# Minibinder design against CheW

The target was the purine-binding chemotaxis protein CheW from an unclassified Synechococcus.

Target sequence: MAIDDIAVYNDLPEAGKFLNFQLGQERYSLAVAEVREIIRLCPITPVPRMPEHFLGVINLRGKIVPVIDLRQRLHLPGSEAKERACIIVVHHHTAASPDQLVGLQVDLVDEVVFIEQSAIEPVPDFCDTVDSKFIQAMAKYKDSVLAILSVAELLKDAGNLQATPALAPEQDQ

Starting minibinder: PPSDLSREERLQIVGGTIQIPISLYGFTKSQVVRYFEEDIDEFGLSPRDGRRAMRWLREEPDLTFEAFMEEMRNN

This is the structural model for those sequences.
């Protein structure tokens, strides 16, 4: 097992502030630098025949922001009512839309914590619950291990859903 | 079916739905037009606004949120 590749360490996030949150019983984290703002769950206007993880859109001060269910995006099991659900608004950059905002619906936002560089470790080759391509690094915090998610990877494969256009336009009666 | 939304809110949702499939999912213009040909009535626009939106979608080469809103806000 050759997981100590020096190039992997060069891709690690910098020490700094991270936003901890929950999907089901699992804890995850995002760099605060990726986050525009956090809002409490508000009505999401559904849009017909979009991919399953696409919940719809919200109007954020005149901007229409797509909201995705982060649990569904990560292929995590189950979905339940979320009284404390929040939407983490992040920036998404593509050639077609360099300043797109995207909302990530999560089950619960915990806290902002500081994570030192020494506590940030490379991703293991295998994760039991989440595809490792979505994980930028692992971090140790207060006897817990948190998966730091890559916003870029979370949003990157959205374009690859193009290969299933029948999901959007085609519909049985 | 849409909730009780204002005309402006309904237009914003349509405009956002035009741009999101392109930017987030890489849809072509023809895929976006086809989607709306089947579902434009689900957005609750007036018959006039629905016809204007569909004409714009079929004829405009650059489907952006701002261009759509500019078109539809001009009476």
């Amino acid at each position: 097992m050759a997981i100590d590749d020096i190039a992997v360490y060069n891709d690690l996030p910098e020490a700094g502030k991270f936003l901890n949150f929950q999907l089901g019983q699992e804890r995850y984290s995002l760099a605060v630098a990726e986050v525009r703002e956090i809002i409490r769950l508000c009505p999401i206007t559904p849009v017909p025949r979009m991919p399953e993880h696409f919940l719809g859109v919200i109007n954020l001060r005149g901007k229409i922001v797509p909201v995705i269910d982060l649990r569904q995006r990560l292929h995590l099991p189950g979905s339940e009512a979320k009284e404390r659900a929040c939407i983490i608004v992040v920036h998404h950059h593509t050639a077609a839309s360099p300043d797109q905002l995207v909302g990530l619906q999560v089950d619960l936002v915990d806290e902002v914590v500081f994570i030192e560089q020494s506590a940030i470790e490379p991703v293991p080759d295998f994760c039991d619950t989440v595809d490792s391509k979505f994980i930028q690094a692992m971090a140790k915090y207060k006897d817990s291990v948190l998966a730091i998610l890559s916003v870029a990877e979370l949003l990157k494969d959205a374009g690859n859903l193009q290969a299933t256009p029948a999901l959007a336009p085609e519909q049985d009666q | 079916p849409p909730s009780d939304l204002s005309r402006e809110e309904r237009l914003q949702i349509v405009g956002g739905t035009i741009q999101i499939p392109i930017s987030l999912y890489g849809f072509t213009k023809s895929q976006v037009v086809r989607y709306f040909e089947e579902d434009i009535d689900e957005f609750g626009l007036s018959p006039r606004d629905g016809r204007r939106a569909m004409r714009w979608l079929r004829e405009e080469p650059d489907l952006t949120f701002e261009a759509f809103m500019e078109e539809m806000r001009n009476n």

All structures and outcomes here came from computational prediction, and none was measured in a laboratory.

## Step 1: Y25F

Binder Y25, in helix 1, lay against target P51, F54, A158 and L161 and hydrogen-bonded to H53. With phenylalanine there, predicted affinity decreased, and the starting design remained the reference. The variant could not be placed reliably. Phenylalanine keeps the ring but lacks the hydroxyl, so losing the bond to H53 was a plausible cause.

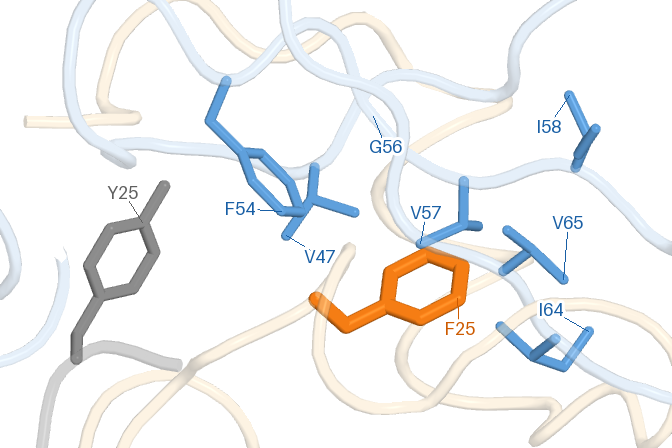
Y25F laid onto the earlier design's pose near target F54, V57 and I64, with the old side chain gray, the new one orange and target residues blue. Throughout, dashed lines are the polar contacts of just the one model drawn; the text goes by what most predictions agree on, which may be fewer bonds.

## Step 2: Q19R

Binder Q19, in helix 1, only grazed S97 in a target loop. The arginine variant was predicted to bind far better and became the reference. R19 hydrogen-bonded to target S97 and the backbone of A96, while binder D39 gained contact with target R49. Arginine's greater reach and several donor groups probably suited the loop's oxygen atoms.

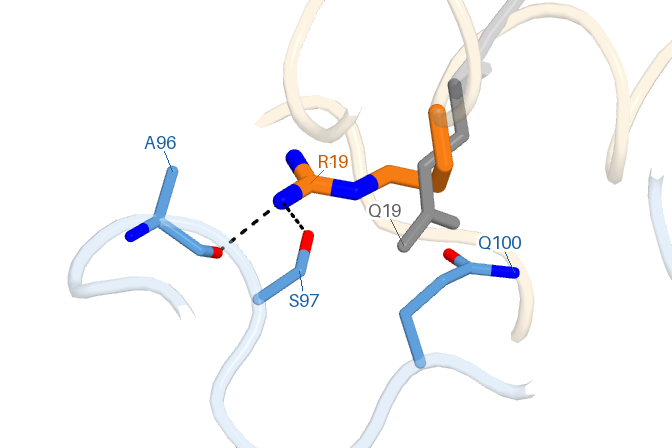
Q19R with target A96, S97 and Q100.

## Step 3: Q12N/P21N/L24Y

In binder helix 1, Q12 hydrogen-bonded to target N59, P21 rested on M50, and L24 sat against P66 and H92. The triple replacement came out far behind in the prediction and was dropped. N12 and N21 merely brushed target I64 and M50, respectively, and Y24 lay against A158 instead. Binder R19 and S23 also lost their hydrogen bonds to the target. The bulkier tyrosine may have dislodged the helix, but no single replacement could be blamed.

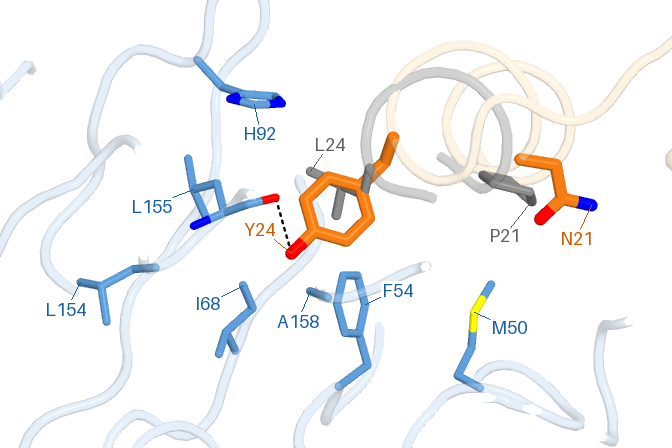
L24Y and P21N with target M50, F54, H92 and A158.

## Step 4: I13H/E38R/F43Y

Binder I13, in helix 1, touched target T45 and V57. In helix 2, E38 formed a salt bridge with target R49, and F43 leaned on P48. Predicted affinity fell sharply, so the reference stood. H13 kept T45 and hydrogen-bonded to the target's P46 backbone but lost V57, while Y43 stayed on P48. R38 bridged to target E170 but put a positive charge beside R49. Repulsion and weaker nonpolar packing may both have contributed.

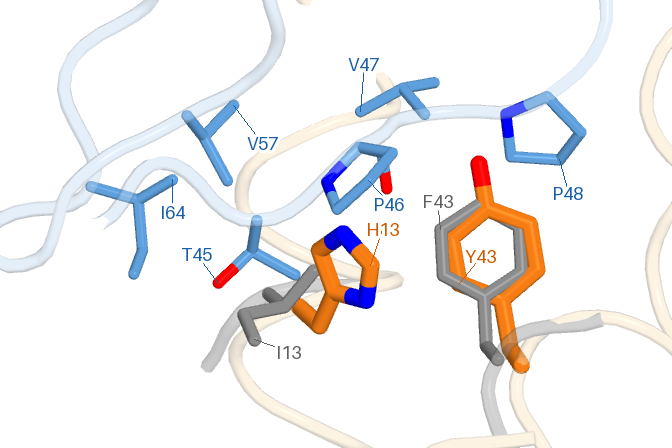
I13H and F43Y with target T45, P46, P48 and V57.

## Step 5: Y25F

This replacement returned in the Q19R background, where binder Y25 touched target P51, F54 and L161 and hydrogen-bonded to H53. The variant underperformed in silico and was not kept. F25 settled against target M50, P51 and F54 without the H53 bond, and binder I13 and L24 lost target T45 and H92, respectively. The hydroxyl may have helped hold the helix in position.

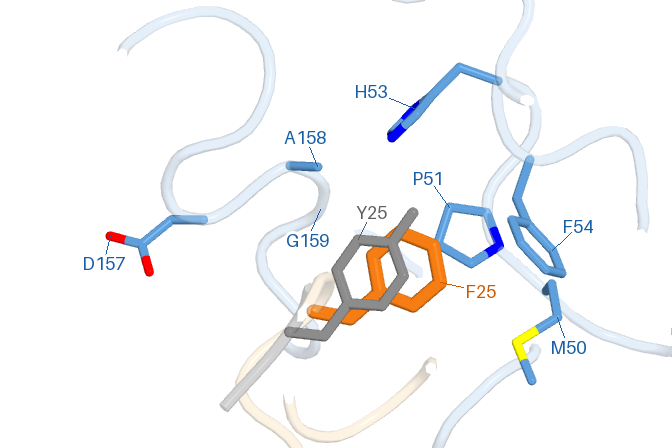
Y25F with target M50, P51, H53 and F54.

## Step 6: L24D

Binder L24 nestled against P66 and H92, both in target strands. Aspartate was predicted to weaken binding greatly and was discarded. No dependable binding arrangement emerged. Burying a short, charged side chain on this largely nonpolar surface would probably cost hydration while giving little packing in return.

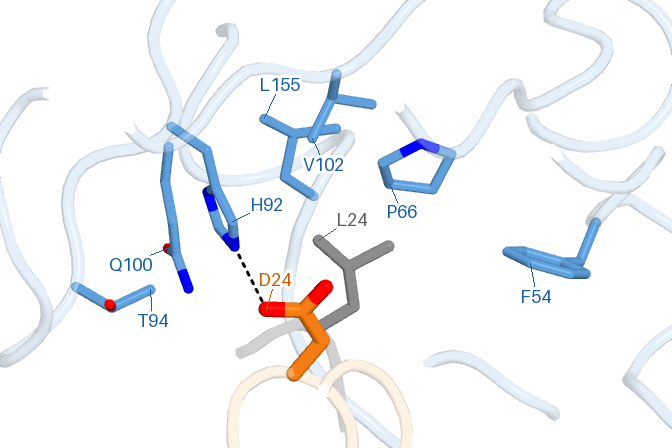
L24D with target F54, P66, H92 and V102.

## Step 7: S23E/Y25F/F27K

Binder S23 hydrogen-bonded to target Q100, Y25 joined target H53 and its nonpolar neighbors, and F27, in the loop after helix 1, touched target L161 and L167. The combination was predicted to bind far worse, leaving the reference unchanged. Its position on the target was uncertain. Y25F had already been unfavorable alone, and the new charges may have added to the penalty, though their effects were not separated.

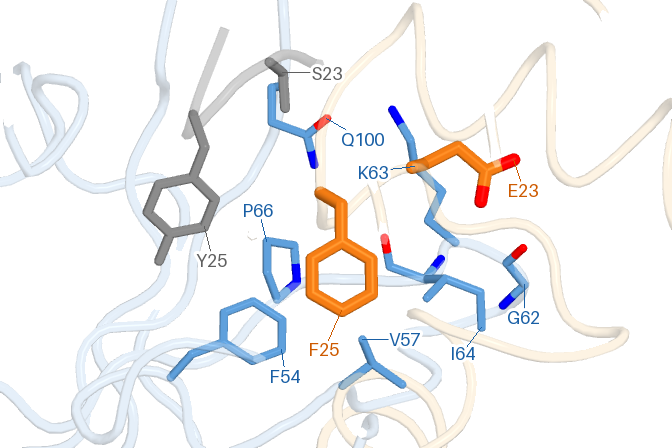
Y25F and S23E laid onto the earlier design's pose, with target F54, I64, P66 and Q100.

## Step 8: L24A

Alanine took the place of binder L24, which contacted target P66 and H92. A large decrease in predicted affinity followed, and leucine was retained. Again the binder could not be positioned with confidence. Since alanine adds no charge, the result suggested that this site needed leucine's nonpolar bulk, which aspartate also lacked.

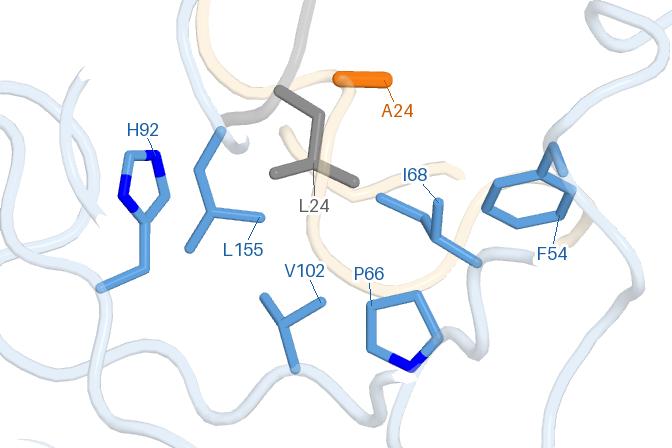
L24A laid onto the earlier design's pose, with target F54, P66, H92 and V102.

## Step 9: D39N

Binder D39, in helix 2, lay against target P48 and R49 and formed a salt bridge with the latter. The asparagine variant outperformed the reference in silico and replaced it. N39 still touched both residues, although its salt bridge and that of binder E38 disappeared. Binder Y35 gained contact with target R49, and F43 with V47. Closer packing around this loop may have compensated, but the contacts did not clearly explain the gain.

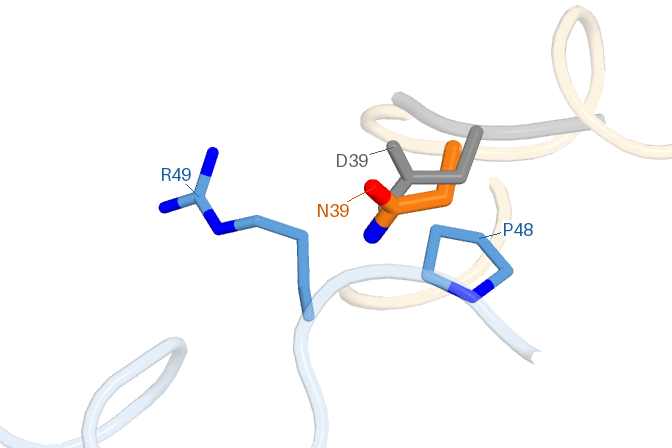
D39N with target P48 and R49.

## Step 10: F27N

The binder's loop residue F27 covered target L161 and L167. With asparagine, the design came out far behind the Q19R/D39N reference in the prediction and was set aside. N27 kept only L161, and binder P21 shifted from target M50 to L161. New contacts from binder S23 to target T94 and Y25 to G159 evidently did not compensate. Losing the ring may have mattered because, in this background, it helped seat helix 1.

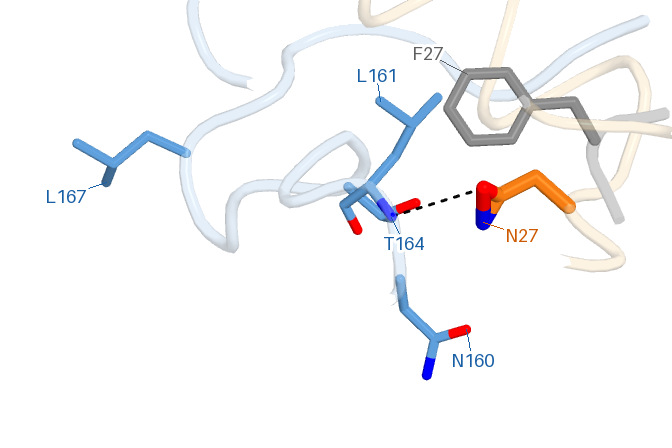
F27N with target N160, L161, T164 and L167.

## Step 11: Y25F

In the Q19R/D39N reference, binder Y25 contacted target P51, F54 and A158 and hydrogen-bonded to H53. Phenylalanine was once more predicted to weaken binding, so tyrosine stayed. F25 kept the nonpolar contacts and added target M50 and G159, but lacked the hydrogen bond. Across these backgrounds, the hydroxyl seemed to be worth more than any extra ring contact.

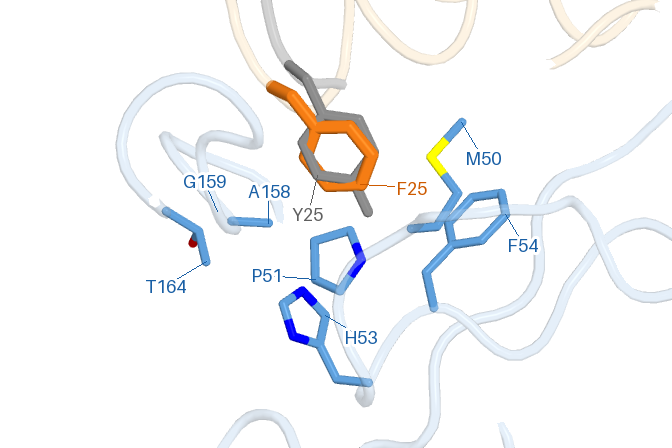
Y25F with target M50, P51, H53, F54 and A158.

## Step 12: Q12L/P21L/F27N

Binder Q12 hydrogen-bonded to target N59 and touched I64, P21 met M50, and F27 lay on L161 and L167. Predicted affinity increased, and all three replacements entered the reference. L12 rested on target I64 without the N59 bond, L21 on M50, and N27 on L161, while binder Y25 gained M50.

Because F27N alone had been strongly unfavorable in the same background, Q12L and P21L together apparently more than offset it, though their shares were unknown. Leucine suits nonpolar partners such as isoleucine and methionine, and removing a proline may also have steadied helix 1.

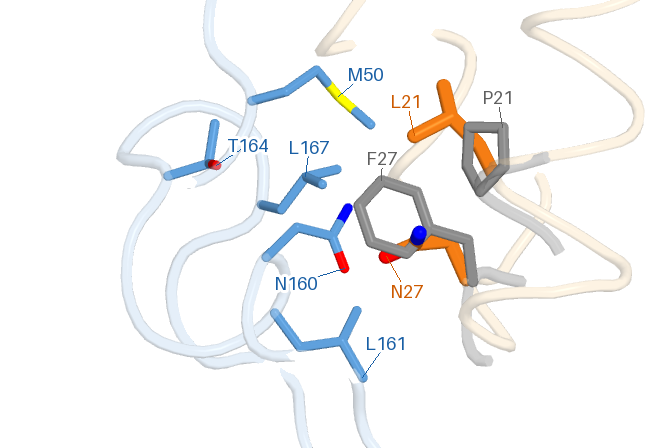
F27N and P21L with target M50, L161 and L167.

## Step 13: Q31R

Binder Q31, in helix 2, had no consistent contact with the target. The arginine variant was predicted to bind worse and was not carried forward. R31 only skimmed target N160 and L161 and formed no salt bridge. These faint contacts did not explain the decrease.

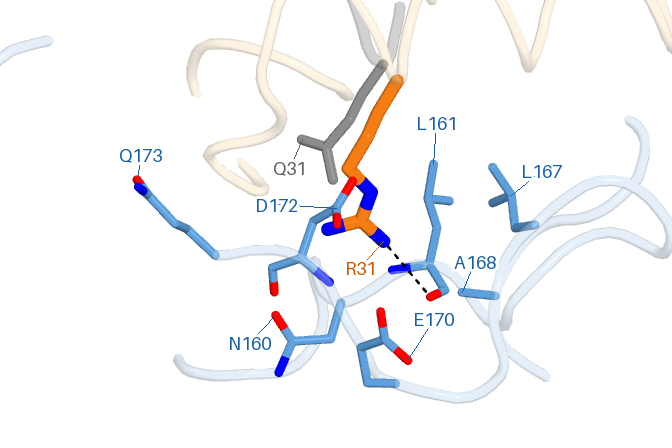
Q31R with target N160, L161, E170 and D172.

## Step 14: F65Y

Binder F65, in helix 4, made no lasting contact with the target. Tyrosine left predicted affinity essentially unchanged, and the reference kept phenylalanine. Y65 also stayed clear of the target, so its hydroxyl presumably had nothing to add to the interface.

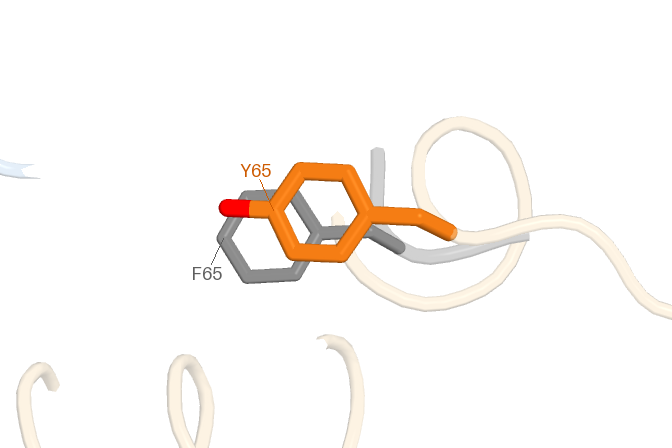
F65Y, with no target residue close enough to be drawn.

## Step 15: S23N/Y35F/E38S

Binder S23 lightly touched target T94, S97 and Q100. Y35 lay along target P48, R49 and M50 and hydrogen-bonded to the P48 backbone, while E38 again bridged to R49. The variant underperformed by a wide margin in silico and was dropped. N23 remained marginal, F35 lost both the hydrogen bond and the packing with P48, and S38 lost steady target contact. Binder N39 also left P48. A looser hold on this target loop was a likely cause, although the replacements were not isolated.

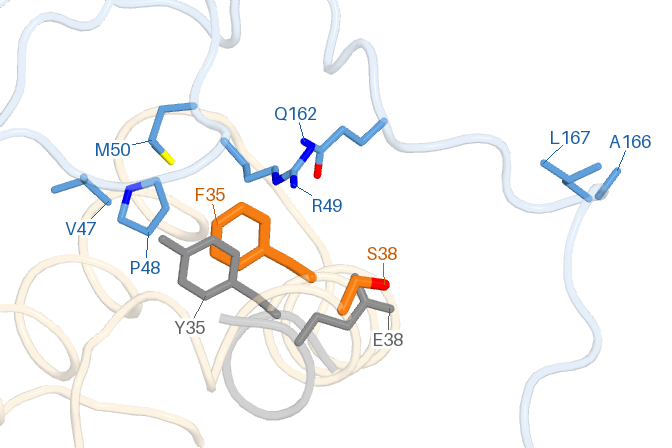
Y35F and E38S with target P48, R49 and M50.

## The resulting design

The best design came from step 12 and carried Q12L/Q19R/P21L/F27N/D39N. It was predicted to bind far better than the starting design, with a confidently modelled interface.

Final sequence: PPSDLSREERLLIVGGTIRILISLYGNTKSQVVRYFEENIDEFGLSPRDGRRAMRWLREEPDLTFEAFMEEMRNN

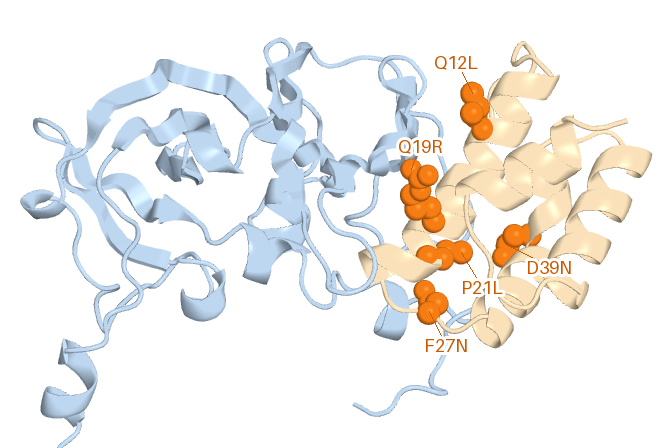
The whole final complex, with the target pale blue, the binder pale orange and side chains that differ from the start as orange spheres.

## What the target wants

The predictions favored a nonpolar face on binder helix 1: L12 on target I64, I13 on T45 and V57, I20 on F54 and P66, L21 on M50, and L24 on P66 and H92. Position 24 appeared to need leucine's bulk. They also favored tyrosine at binder position 25 and arginine at 19, although the hydrogen bonds that seemed to explain both preferences were not among the final design's contacts.

On binder helix 2, the favored arrangement enclosed the target loop from V47 to M50. Aromatic Y35 and F43 supplied packing alongside E42, Y35 hydrogen-bonded to the target's P48 backbone, and neutral N39 did better than aspartate. Binder E38 paired with target R49, and binder R34 with target E170.

The predictions argued against alanine or aspartate at binder position 24, phenylalanine at 25 and arginine at 31. Asparagine at 27 was tolerated only alongside the leucines at 12 and 21. With less certainty, since these changes came only in combinations, they also discouraged removing the Y35 hydroxyl or the negative charge facing target R49 at binder position 38.